How can a small protein hold on to a surface where greasy side chains lie among charged ones? It has to cover the nonpolar patches while leaving the charges and exposed backbone with partners, either water or its own polar groups. That is the problem posed by a DUF7718 domain-containing protein from a Chloroflexota bacterium, at a site spanning strands and a helix.

Target sequence: MKSSREPRRSERFVMTLTLDDEILVHLQRESGAVVKFSVQYRARIRGEWRPIVRFDTAHQHAHKDVCYPDGTQETQELELDNYGIALTHALRDVKMQWEFYRERYERWQNGT

Starting sequence of the 64-residue minibinder: QEVLFTREELLRMSRQLGGENARTALRLVRAARSPEQAMRWFMAFFVGGPPGLSPEAREVLRRL

Modelled complex:
Amino acid sequence: MKSSREPRRSERFVMTLTLDDEILVHLQRESGAVVKFSVQYRARIRGEWRPIVRFDTAHQHAHKDVCYPDGTQETQELELDNYGIALTHALRDVKMQWEFYRERYERWQNGT
Amino acid sequence: QEVLFTREELLRMSRQLGGENARTALRLVRAARSPEQAMRWFMAFFVGGPPGLSPEAREVLRRL
């Protein structure tokens, strides 16, 4: 029997894409199910690591934040009810599209 | 489904997990017969949920 409360299990890892690009993943599981996650693509631009795109489950639902050079963010809700599915989607999205996201960020930086 | 992560990437991700999870993930990724299988087994273990680990993957974990 649980002695008061069974703690959630946290896992964290970094996947290096290039010397200047990485994916940061954090997740918590409880009883074999994902109950919280974040997936962030970060790029090193002019010597600083910057968030470019982030998927997470803050506020009890999965969403995607597109980050802009001026520090603002645009939030897009995901219509994915299962956090395991949402996490898989996030990993696929970032792994397949990080170059596009970086180009968009740099375009904003150069032409805003 | 296309292979998202190479076997080497999966090994690097697996080594960063906490204790028992690292050992389990490494066993699965190393025992897989292809990069596609390694990705499927890692994702099933890491993410959880359906369809879960295949019978072959579970057999790998039963072996000592």

All structures and binding effects here are computed, with none measured. Each design mutates the binder and is compared with the reference, the best design so far, which is initially the starting sequence.

Would dropping a design with Leu17→Ile and Phe46→Tyr mean missing a better binder?

Result: No, predicted binding declines sharply. In the reference, loop residue Leu17 rests against target Glu11, while Phe46, in the third helix, covers target Phe13 and Leu27. The mutant has no reliable pose. Tyrosine's hydroxyl may be unwelcome on that greasy patch, but isoleucine's different branching could also be responsible.

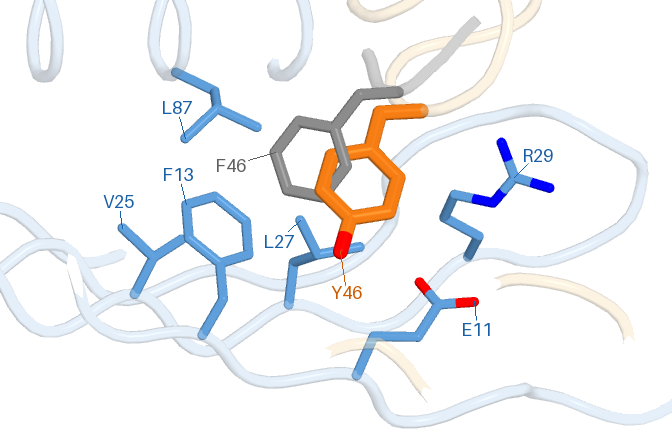
Phe46→Tyr near target Phe13, Leu27 and Arg29, with the old side chain gray, the new one orange and target residues blue. Only one of the repeated predictions is pictured each time, with dashes for its possible hydrogen bonds; the text follows the consensus of the predictions, so the two can differ.

With Met43→Trp and Val47→Gln, does the binder become less sticky toward the target?

Result: Yes, it is predicted to be less sticky. These third-helix residues originally touch target Thr88 and Gly84, respectively. Trp43 extends to target Phe13, Leu87 and Leu91, Gln47 hydrogen-bonds to the target's Gly84 backbone, and both hydrogen-bond to Thr88. However, binder Gly18 loses its backbone hydrogen bond to target Glu11, so the added bulk may disturb the fit elsewhere.

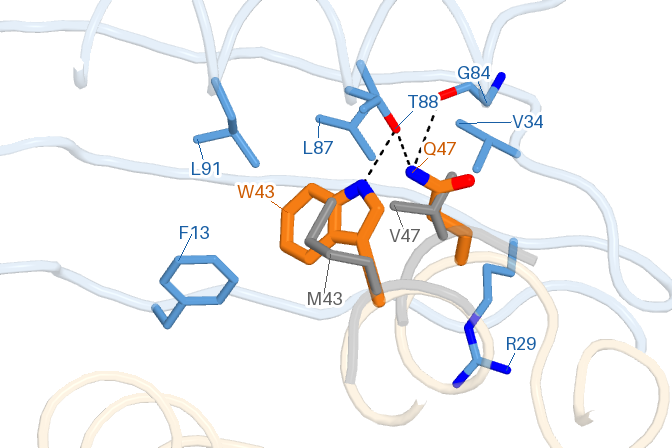
Met43→Trp and Val47→Gln near target Phe13, Gly84, Leu87, Thr88 and Leu91.

Do Gln1→Leu and Asn21→Tyr weaken or strengthen the association?

Result: They weaken the predicted association. Gln1 has no lasting target contact, whereas Asn21, in the second helix, hydrogen-bonds to target Glu11. Replacing its compact amide with a large ring is the likelier cause, though the mutant's pose is too uncertain to check.

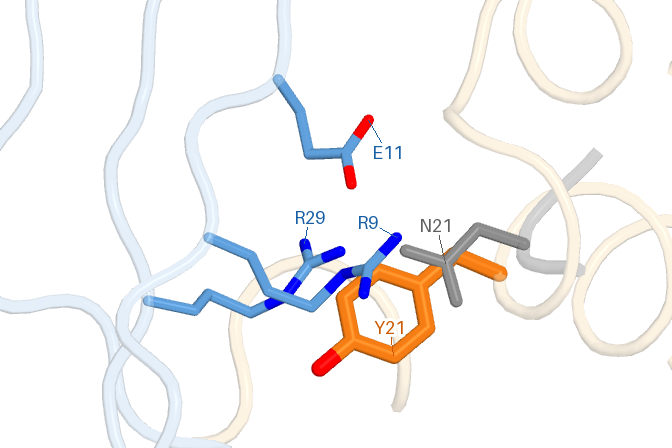
Asn21→Tyr near target Arg9, Glu11 and Arg29.

Suppose we set aside Leu4→Gln with Gln16→Val. Are we passing up an improvement?

Result: No, modelled binding falls steeply, with no trustworthy pose. Leu4, in the opening loop, nestles against target Arg92, Lys95 and Met96. Gln16, in the first helix, lies on target Phe13 and Val14 and hydrogen-bonds to the latter's backbone. Glutamine makes the first contact more polar and valine cannot supply that hydrogen bond; either could hurt.

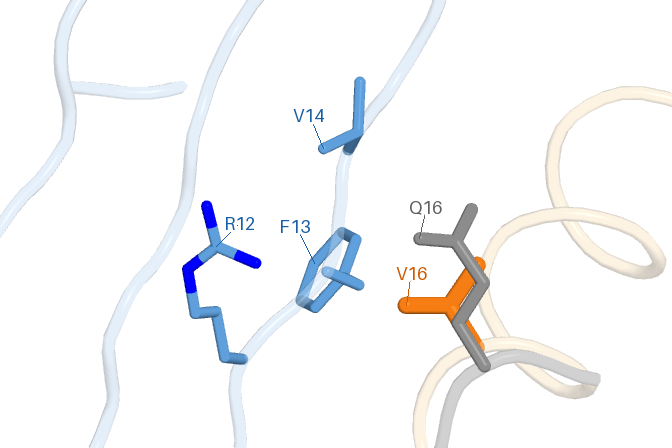
Gln16→Val near target Arg12, Phe13 and Val14.

Does the binder lose stickiness with Phe5→Tyr and Glu9→Gln?

Result: Yes, the predicted loss is large. Loop residue Phe5 and first-helix Glu9 both touch target Met15 and Lys95, and Glu9 forms a salt bridge with that lysine. The new pose is unreliable, but neutral glutamine cannot form a salt bridge, and tyrosine adds polarity to a packing surface. Their effects cannot be separated.

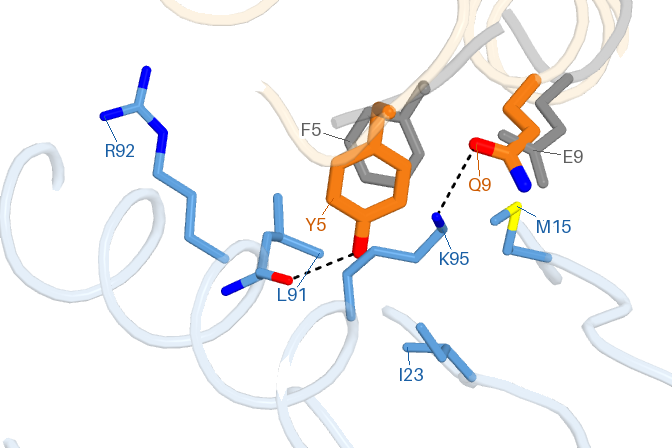
Phe5→Tyr and Glu9→Gln near target Met15, Leu91, Arg92 and Lys95.

Does Leu4→His alone weaken or strengthen the association?

Result: It greatly weakens the predicted association, leaving no dependable pose. This single mutation shows that position 4 matters in itself. Leucine probably suits target Met96 and the hydrocarbon stems of Arg92 and Lys95 better than a flat, polar ring does.

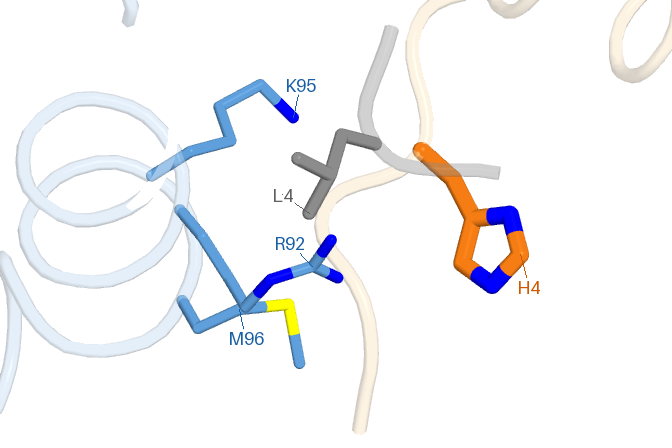
Leu4→His near target Arg92, Lys95 and Met96, with the variant laid onto the earlier design's pose.

Would leaving out Leu4→Phe with Glu9→Ser cost us a better binder?

Result: No, computed binding is far poorer, and the binder cannot be placed with confidence. Phenylalanine keeps position 4 greasy but changes its shape, while serine gives up the charge that pairs with target Lys95. We therefore cannot tell whether the ring alone would be tolerated.

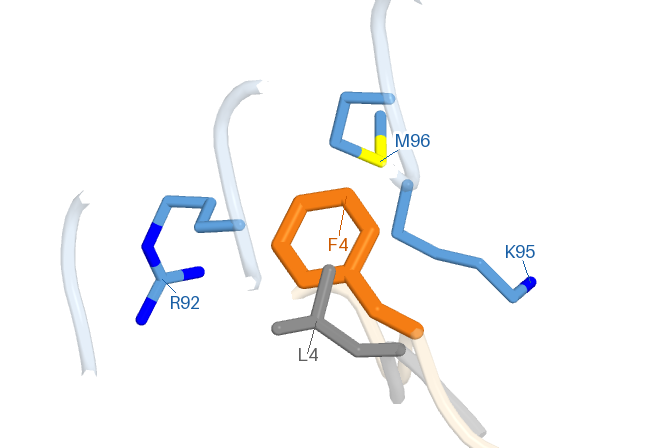
Leu4→Phe near target Arg92, Lys95 and Met96, with the variant superimposed on the earlier design's pose.

With Glu9→Leu and Val47→Thr, is the binder less sticky?

Result: Yes, much less so in the prediction, with no credible pose. Leucine might still cover target Met15 but cannot pair with Lys95. Threonine keeps valine's shape while putting a hydroxyl beside target Gly84. The recurring loss of Glu9 is suspicious, though again it has company.

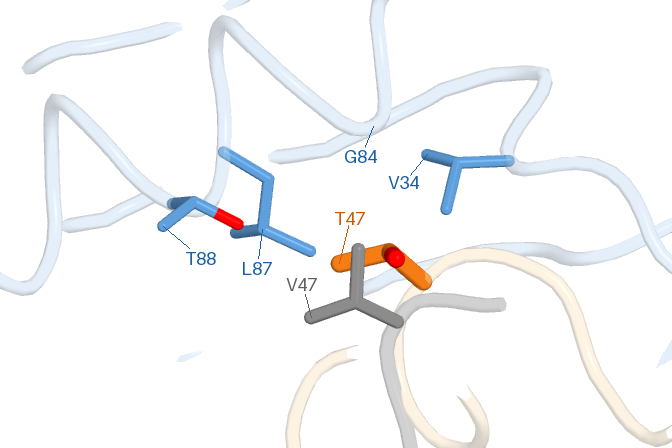
Val47→Thr near target Val34, Gly84, Leu87 and Thr88.

Does Pro51→Glu weaken or strengthen the association?

Result: It greatly strengthens the predicted association, and this design becomes the reference. Neither residue holds a steady target contact from this loop after the third helix. Elsewhere, binder Phe42 now meets target Phe13, and binder Phe46 reaches target Glu11. Removing a rigid proline may let the helix settle better, but the contacts do not establish the cause.

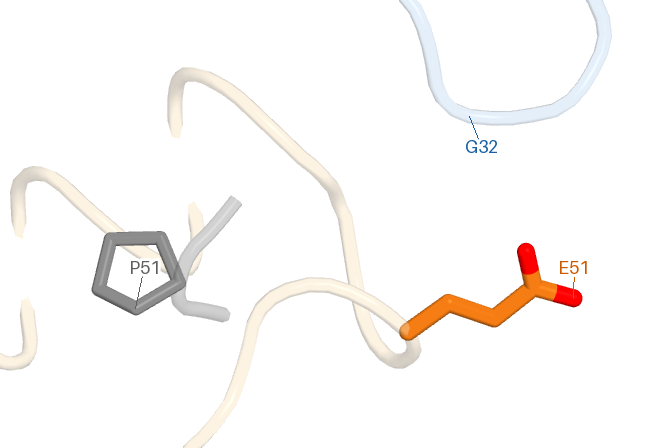
Pro51→Glu near target Gly32, with the old binder laid onto the new pose.

Would we miss a better binder by discarding Leu17→Gln with Phe45→Trp?

Result: No, expected binding drops sharply and the pose becomes uncertain. Glutamine replaces the nonpolar side chain lying against target Glu11. Phe45, in the third helix, only grazes target Arg29 in the reference, but a larger ring could disturb the binder's own packing. Either explanation remains open.

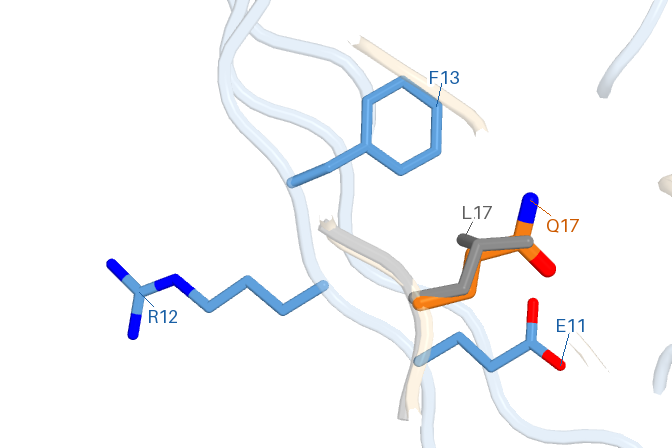
Leu17→Gln near target Glu11, Arg12 and Phe13.

Does Glu51→Phe make the binder less sticky?

Result: No, it is predicted to be about equally sticky, so Glu51 stays. Phenylalanine merely brushes target Gly32, where glutamate had no steady contact. Since such different side chains perform alike, the earlier gain probably owes more to losing proline than to adding charge.

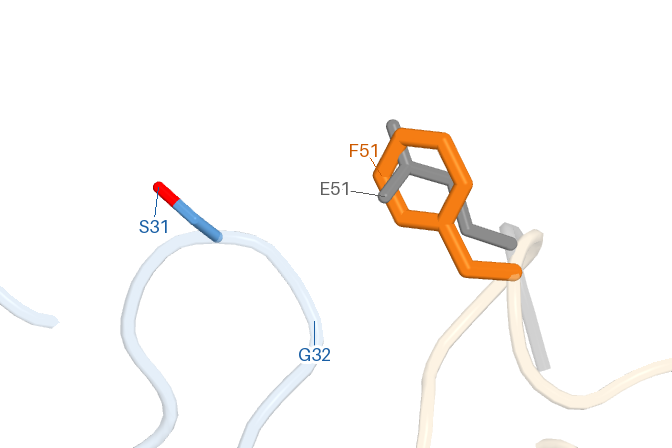
Glu51→Phe near target Ser31 and Gly32.

Do Gly18→Ser and Met39→Glu weaken or strengthen the association?

Result: They strengthen it in the model, and both enter the reference. Ser18 keeps the loop's backbone hydrogen bond to target Glu11 and adds another through its hydroxyl. Position 39, in the third helix, has no steady contact before or after, and binder Met13 loses touch with target Met15. The added hydrogen bond is a plausible benefit, but neither mutation is tested alone.

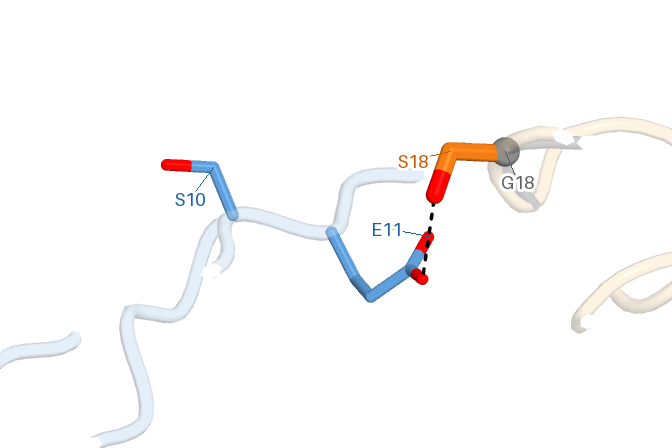
Gly18→Ser near target Ser10 and Glu11.

If Glu9→Phe with Leu17→Phe is dropped, does a better binder go with it?

Result: No, predicted binding is much weaker. Phe9 still touches target Met15 but loses the Lys95 salt bridge. Phe17 lies on target Phe13 instead of Glu11, and neighboring Ser18 loses its backbone hydrogen bond to Glu11. Fresh packing elsewhere, including binder Phe46 against target Leu91, apparently cannot make up for the losses.

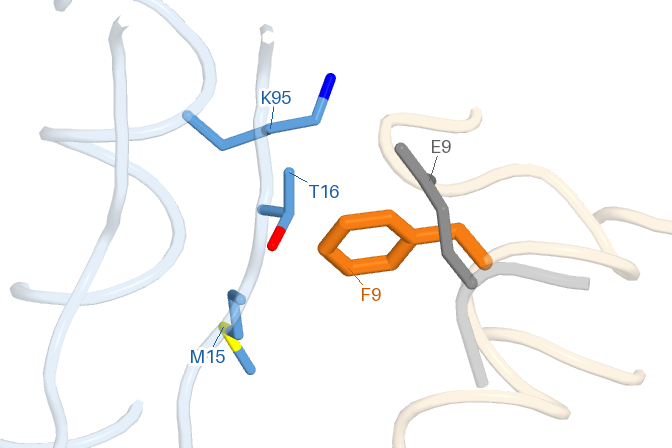
Glu9→Phe near target Met15, Thr16 and Lys95.

With Phe46→Leu and Ala57→Val, does the binder become less sticky?

Result: No, it is predicted to be stickier, and both mutations join the reference. Leu46 keeps target Phe13, Leu27 and the backbone hydrogen bond to Arg29, while giving up Glu11, Val25 and Leu87. Position 57, in the fourth helix, has no steady target contact either way.

Binder Met13 regains target Met15, Leu17 reaches target Phe13, and the Val47 backbone bonds to target Arg29, although binder Leu4 and Phe42 each lose some packing. The smaller leucine may let the partners seat better, or Val57 may help from within the binder.

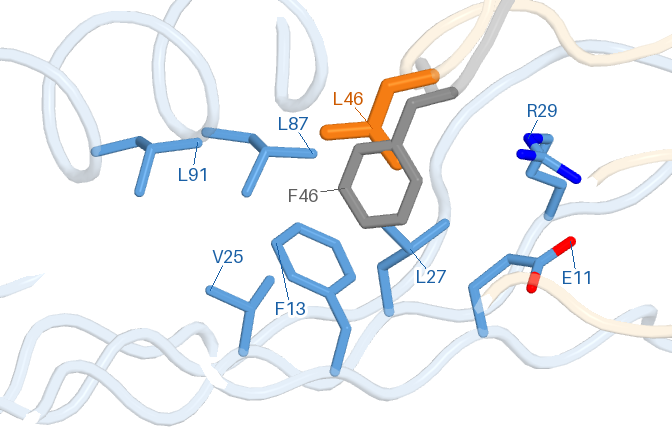
Phe46→Leu near target Glu11, Phe13, Val25, Leu27, Arg29 and Leu87.

Does Glu9→Lys weaken or strengthen the association?

Result: It weakens the predicted association severely. Lys9 hydrogen-bonds to the target's Thr16 backbone, abandoning Met15 and Lys95. Binder Glu2 also loses a backbone hydrogen bond to target Arg92, and Glu39 loses a salt bridge that it has by now formed with that arginine. Charge repulsion may contribute, but every design lacking Glu9 fares much worse, which suggests a shared need for the Lys95 salt bridge.

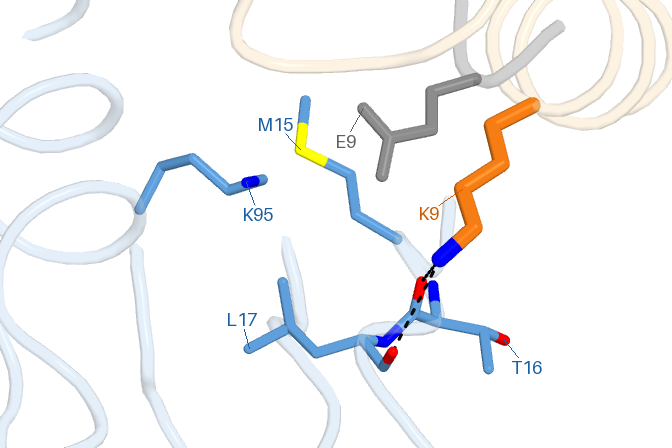
Glu9→Lys near target Met15, Thr16, Leu17 and Lys95.

Would omitting Ser18→Lys mean overlooking a better binder?

Result: No, modelled binding is about the same, and Ser18 stays. Lysine keeps the backbone hydrogen bond to target Glu11, lies against Ser10 and Glu11, and trades serine's side-chain bond to Glu11 for one to Ser10. Placing a positive charge near an acid brings no evident reward here.

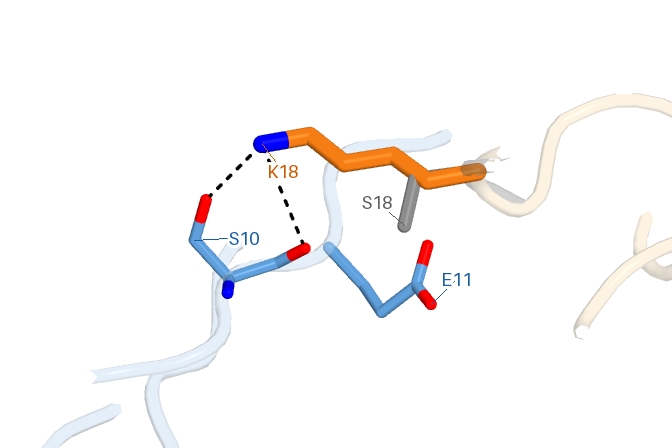
Ser18→Lys near target Ser10 and Glu11.

Do Glu2→Asp and Ser18→Asn leave the binder less sticky?

Result: No, predicted stickiness hardly changes, and the reference stands. Asp2, in the opening loop, preserves the hydrogen bond to target Arg92, which uses the binder's backbone. Asn18 likewise keeps its backbone bond to target Glu11, while its side chain bonds to the target's Ser10 backbone. Contacts made through the backbone seem to leave some choice of side chain.

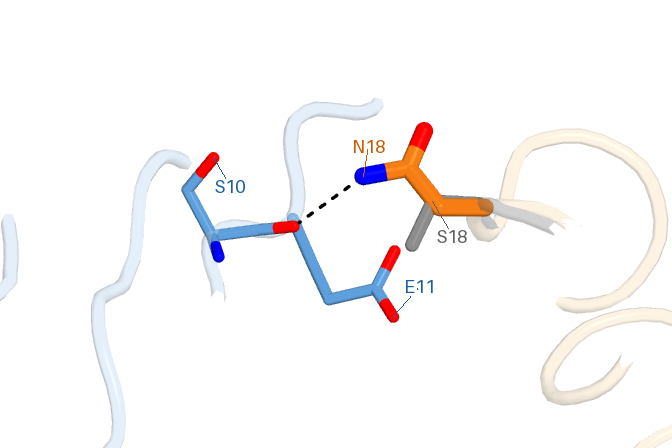
Ser18→Asn near target Ser10 and Glu11.

The best design overall carries Gly18→Ser, Met39→Glu, Phe46→Leu, Pro51→Glu and Ala57→Val. It has a confidently modelled interface and is predicted to bind far better than the start.

Final sequence: QEVLFTREELLRMSRQLSGENARTALRLVRAARSPEQAERWFMAFLVGGPEGLSPEVREVLRRL

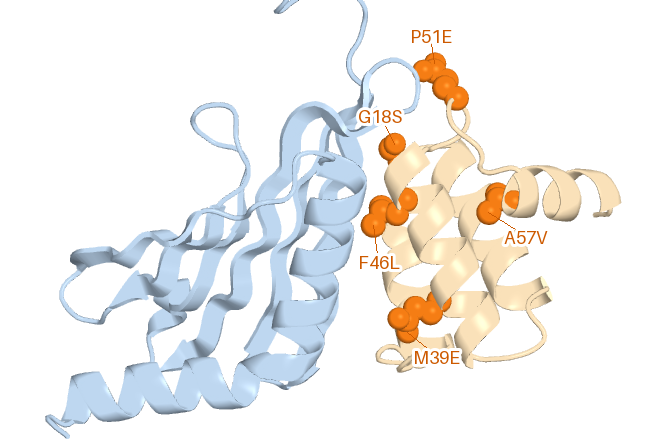
The final complex, with the target pale blue, the binder pale orange and side chains that differ from the start as orange spheres.

What, then, does this target want? The predictions favor an acid at binder position 9 facing target Lys95, and leucine at 4 against target Arg92 and Met96. Nonpolar Phe5, Met13, Leu17, Met43 and Leu46 cover the target's Phe13, Met15, Leu27 and Leu91, with Val47 against Gly84, though their individual contributions remain unresolved.

Around that core, the best design uses Gln16 to bond to the target's Val14 backbone, Ser18 and Asn21 to engage target Glu11, and Glu39 to pair with target Arg92. The binder's backbone at 46 and 47 holds target Arg29. Position 18 accepts serine, lysine or asparagine about equally.

The predictions favor avoiding replacement of Glu9, histidine at 4, proline at 51, and the bulkier pairing of Trp43 with Gln47. Extra contacts seem to be of little use here when they come at the expense of the existing salt bridge and backbone hydrogen bonds.